Acidic side chains surround a few exposed hydrophobic ones at this site on the TIGR03067 domain-containing protein from Actinomycetes. A binder has to cover the greasy parts while leaving each nearby carboxylate either in water or with a polar partner. The binder here was a nanobody (VHH). All structures were modeled, so read every effect on binding as a prediction rather than a measurement.

Target sequence: MRRLTGRWRIVEMDLWDRDAIDLVEPGFIELAADGTGQFGFIAVRGWMDCRTIERDSRTAVGFSWDGDDEGDQVSGRGWAALAQDATLEGHLFIHRGDDSGFRAEPYDRADRREGR

Starting nanobody: QGQLVESGGGLVQPGGSLRLSCADAGDDISGHIAAWYRQAPGKERELVARILPDGSTGYADFVKGRFTISRDNAKSTLYLQMNSLKPEDTAMYYCARVTGTGSTELYWGQGTRVTVSA

Numbering runs sequentially along each chain, without an antibody scheme. At the start, the binder's I33, L47 and R50 gathered around target L23, and its H32, I33 and V98 met target E70. Framework R45 formed a salt bridge with target D17, while CDR3 also reached target W16, A20, A43, D69, D72 and D98. Each step made one swap in the working design, meaning the best nanobody up to that point.

The R50S variant's predicted affinity sank below that of the starting design. In CDR2, R50 had hydrogen-bonded to the backbone of target L23 and V24 while lying against both residues. Serine is probably too short to do either job, although the variant had no reliable pose to confirm this. R50 stayed.

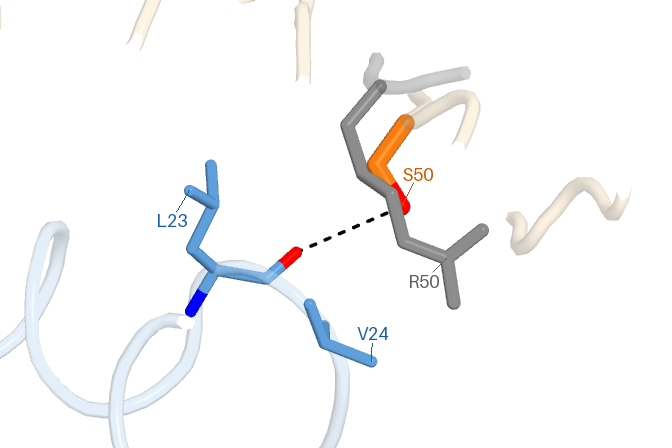
R50S beside target L23 and V24, with the old side chain in gray, the new one in orange and target residues in blue. In every panel, a dashed line is a polar contact in that particular model; some don't hold up in repeat predictions, and the text doesn't count them.

With I33N made in CDR1, binding was expected to be poorer. I33 had nestled against target L23, A43 and E70, and its backbone hydrogen-bonded to E70. The variant could not be placed with confidence, but a polar amide is a plausible misfit beside leucine and alanine. The swap was dropped.

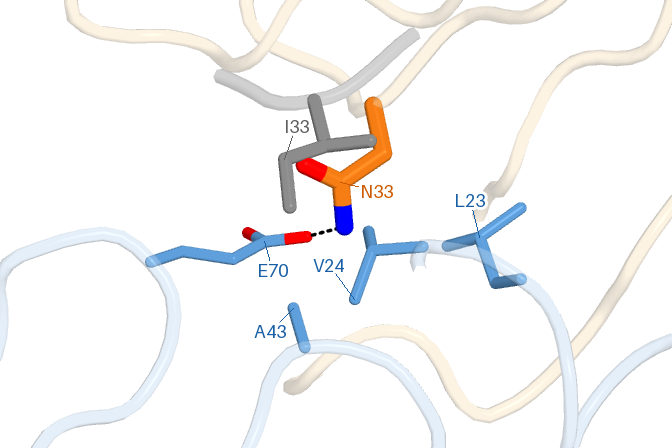
I33N with target L23, V24, A43 and E70.

At the same position, I33Y rendered the modeled binder less sticky toward the target. Again the pose was uncertain. Tyrosine offers plenty of nonpolar surface, so the two swaps together suggested that this spot needed isoleucine's compact shape as well as its hydrophobicity. I33 was kept.

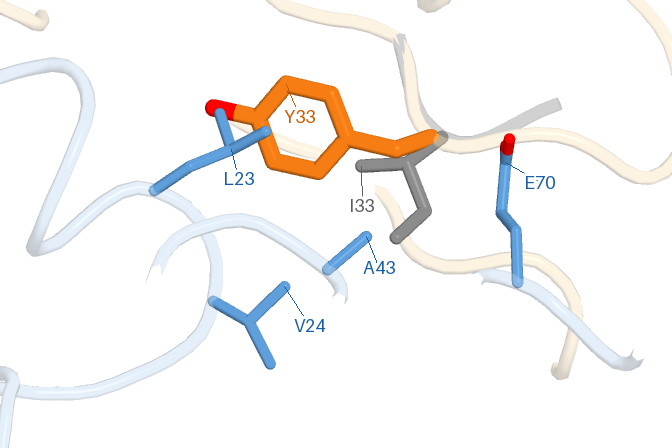
I33Y laid onto the earlier design's pose, near target L23, V24, A43 and E70.

Looking at G100Y in CDR3, the predicted binding verdict was unfavorable. G100 had only grazed target D69 and E70, and no dependable geometry emerged for the tyrosine. Glycine may have mattered for the room it left or the backbone angles it allowed, and it remained in place.

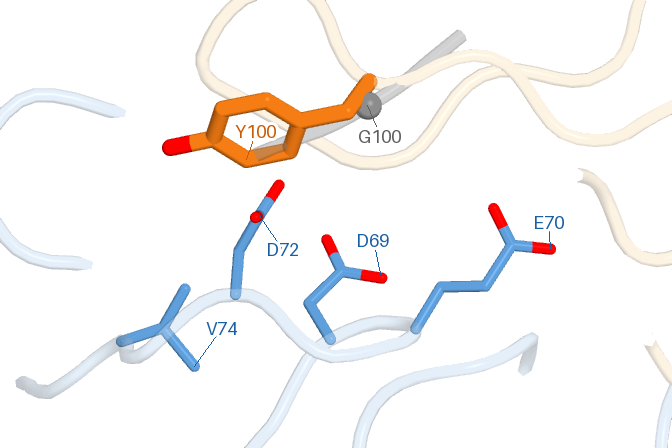
G100Y with target D69, E70, D72 and V74.

For the L52V variant, computed affinity declined. L52, in CDR2, had just brushed target V24, and the variant's placement was unresolved. Valine's shorter reach may have played a part, but so faint a contact did not really explain the result. Leucine stayed.

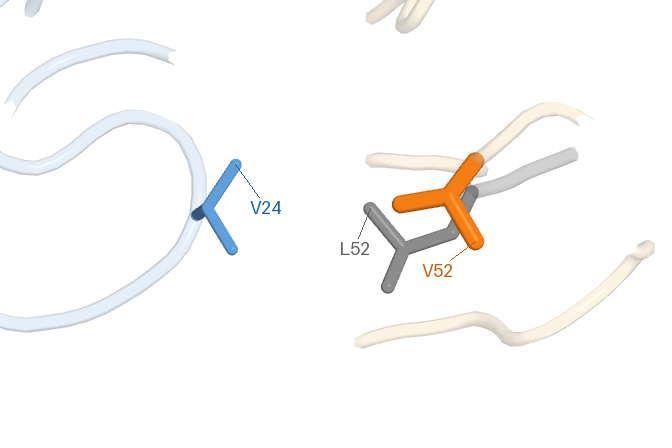
L52V next to target V24.

Introducing R50Y into the binder lowered its predicted affinity, and the swap was discarded. There was no trustworthy pose to inspect. A rigid ring with one hydroxyl presumably could not reproduce the way arginine's flexible chain delivered hydrogen-bond donors to the backbone of target L23 and V24.

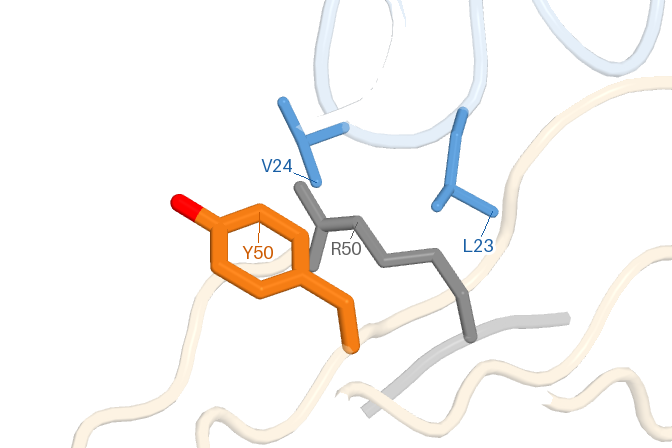
R50Y beside target L23 and V24.

The R50V variant's modeled affinity fell below the working design's, so arginine was retained. Valine might seem a natural partner for target L23 and V24, but it is short and its side chain cannot hydrogen-bond to their backbone. With the pose unsettled, either shortcoming could have been responsible.

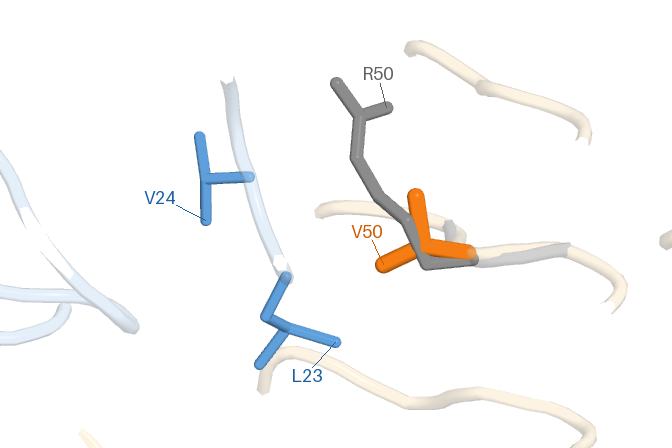
R50V overlaid on the earlier design's pose, with target L23 and V24.

With R50L in place, binding was predicted to be weaker. Leucine offered more reach than valine, yet it too gave no convincing pose. Small polar, aromatic and aliphatic replacements had now all lost to R50, which suggested that its combination of length and hydrogen bonding was what suited this target loop. It was kept.

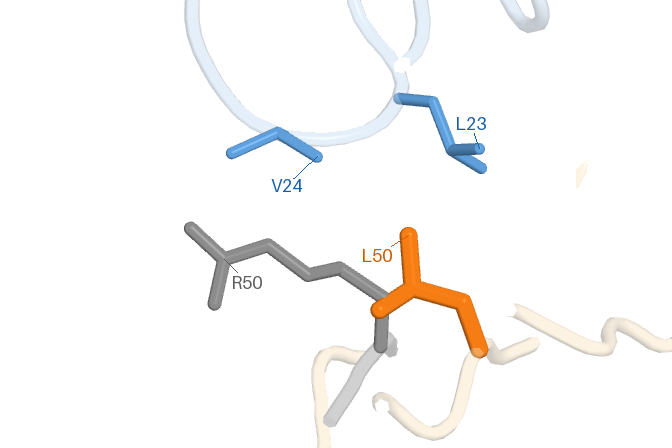
R50L near target L23 and V24.

In the calculations, A35S made the binder less sticky toward the target. A35, in CDR1, had sat at the very edge of contact with target L23. The serine variant could not be positioned reliably, but its hydroxyl may have been unwelcome so near a hydrophobic contact. Alanine remained.

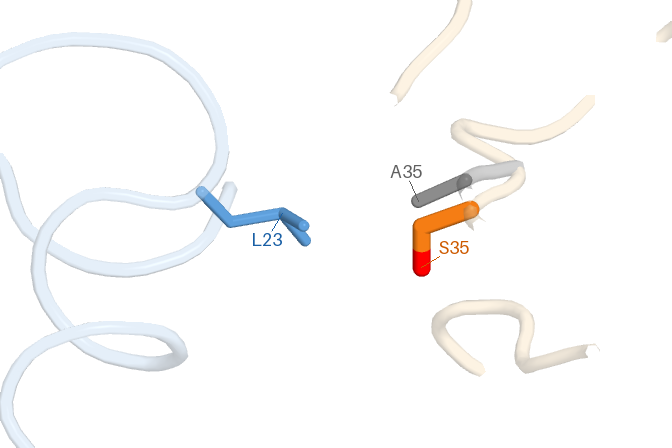
A35S beside target L23.

For L106R in CDR3, the computed verdict on binding was unfavorable. L106 had rested on target A20, in a short helical stretch, and where arginine would go was unclear. An alanine methyl offers nothing to a charged group, which may explain why positive charge did not help here despite the acidic surroundings. The working design was still the starting sequence.

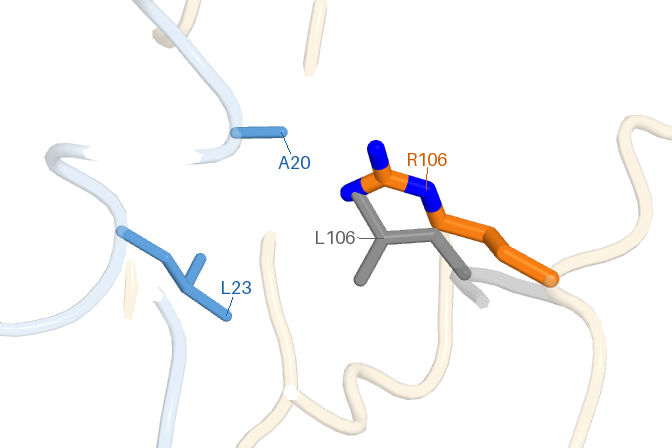
L106R laid onto the earlier design's pose, with target A20 and L23.

For the G102R variant, predicted affinity improved. The backbone of G102, in CDR3, had hydrogen-bonded to target D69 and to the backbone of target D98. Arginine showed neither bond at this step and only skimmed target H95, R96, G97 and D98, so the contacts did not account for the gain. Longer-range attraction to the acidic surface was one possibility. G102R entered the working design.

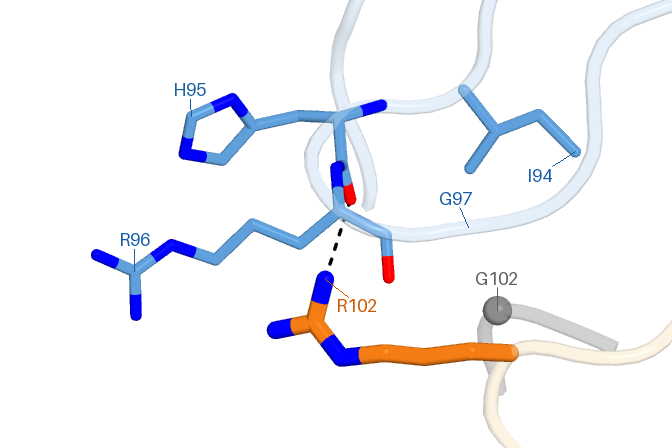
G102R with target I94, H95, R96 and G97.

Introducing P53I into CDR2 raised the binder's expected affinity. Proline had made no consistent contact with the target, whereas isoleucine leaned against target E70. Glutamate has two methylenes behind its charge, and covering them may have added useful nonpolar contact; freeing the backbone from proline's ring could also have helped. P53I was carried forward alongside G102R.

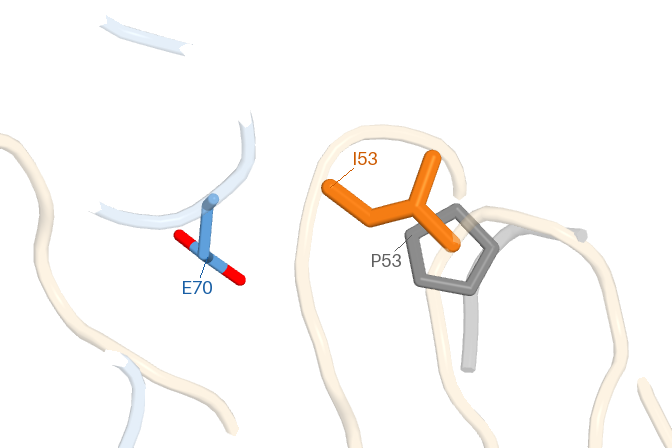
P53I next to target E70.

The L106S variant's predicted affinity sank far below that of the working design. Leucine had still been covering target A20, and the serine variant found no well-defined pose. Taken with L106R, this pointed to a need for a substantial nonpolar side chain here. L106 stayed.

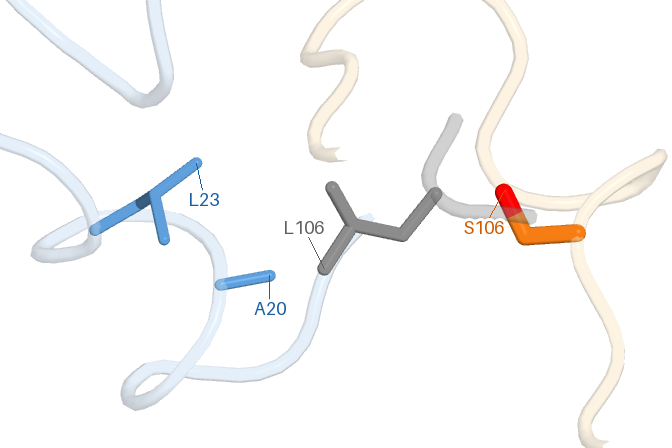
L106S overlaid on the earlier design's pose, near target A20 and L23.

With V98N made in CDR3, modeled binding was poorer. Valine had sat against target E70. Asparagine kept that contact and added hydrogen bonds to target D69 and E70, while binder T101 picked up contact with target V74. Such bonds have to repay the cost of stripping water from an amide and the carboxylates, and here they probably did not. The swap was set aside.

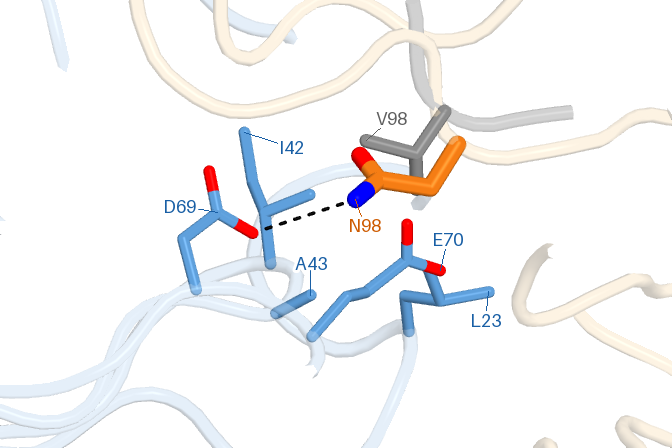
V98N among target L23, I42, A43, D69 and E70.

In the model, E105R rendered the binder stickier toward the target. E105, in CDR3, had hovered at the fringe of target W16 and D98, and arginine formed a salt bridge with D98. The likely benefit was trading a repulsion between like charges for an attraction. Other contacts shifted too: binder Y37 gained contact with target L23, and binder T104 exchanged its packing against target W16 for packing against I42 and a hydrogen bond to D69. E105R joined the working design.

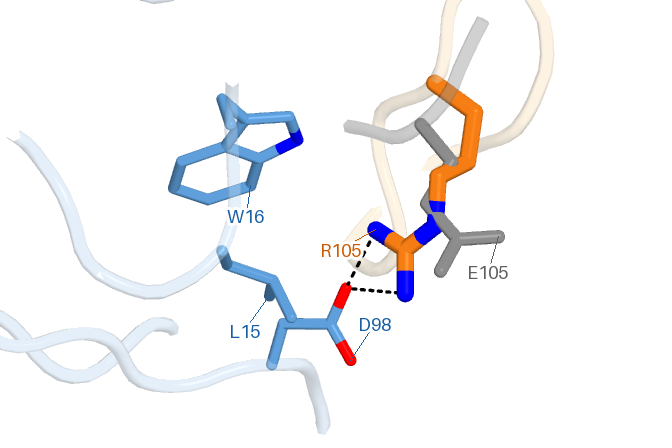
E105R with target L15, W16 and D98.

Looking at T104R, next door in CDR3, the predicted binding verdict was strongly unfavorable. Threonine had touched target I42, hydrogen-bonded to target D69 and used its backbone to bond to target W16. Arginine instead made a salt bridge with D69 and a backbone hydrogen bond to target D98, and binder R102 gained a bond to the backbone of target Q73. Meanwhile, binder H32 lost both its hydrogen bond and its packing with target E70, and binder Y37 came off target L23. The longer side chain seemed to win its salt bridge by disturbing the wider interface, and T104 was retained.

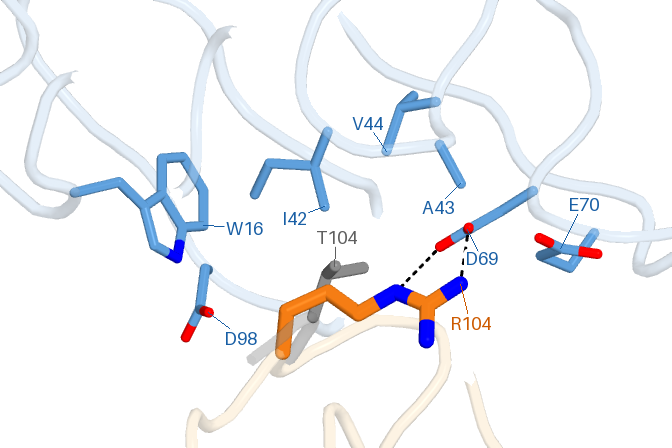
T104R among target W16, I42, A43, V44, D69, E70 and D98.

The best design overall carried P53I, G102R and E105R, and was predicted to bind far better than the start. Its interface was modeled with moderate confidence. In that model, binder R102 lay against target I94 and R96 and showed the backbone-to-backbone bond with target D98 that glycine had once made. Binder L52 rested on target V24, and binder R45 paired with both target D17 and D19.

Final nanobody: QGQLVESGGGLVQPGGSLRLSCADAGDDISGHIAAWYRQAPGKERELVARILIDGSTGYADFVKGRFTISRDNAKSTLYLQMNSLKPEDTAMYYCARVTGTRSTRLYWGQGTRVTVSA

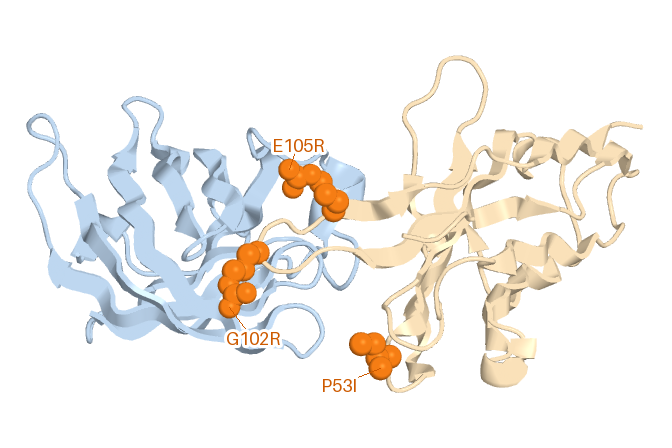
The whole final complex, with the target in pale blue, the binder in pale orange and the side chains changed by P53I, G102R and E105R as orange spheres.

For this target, the predictions favored a well-fitted nonpolar center: binder I33 against target L23 and E70, V98 against target A43 and E70, L106 on target A20, L52 on target V24, and an isoleucine at 53 flanking target E70. They favored arginine at binder position 50 to reach the backbone of target L23 and V24, at 105 to pair with target D98, and at 102, where the reason was less clear. Small residues were preferred at binder A35, G100 and T104. The things to avoid were polar or charged replacements at the nonpolar contacts, aromatic bulk at 33 or 100, and arginine at 104 or 106 simply because the target is acidic. A new hydrogen bond or salt bridge was not enough by itself, and added positive charge appeared to help only where the surrounding fit could accommodate it.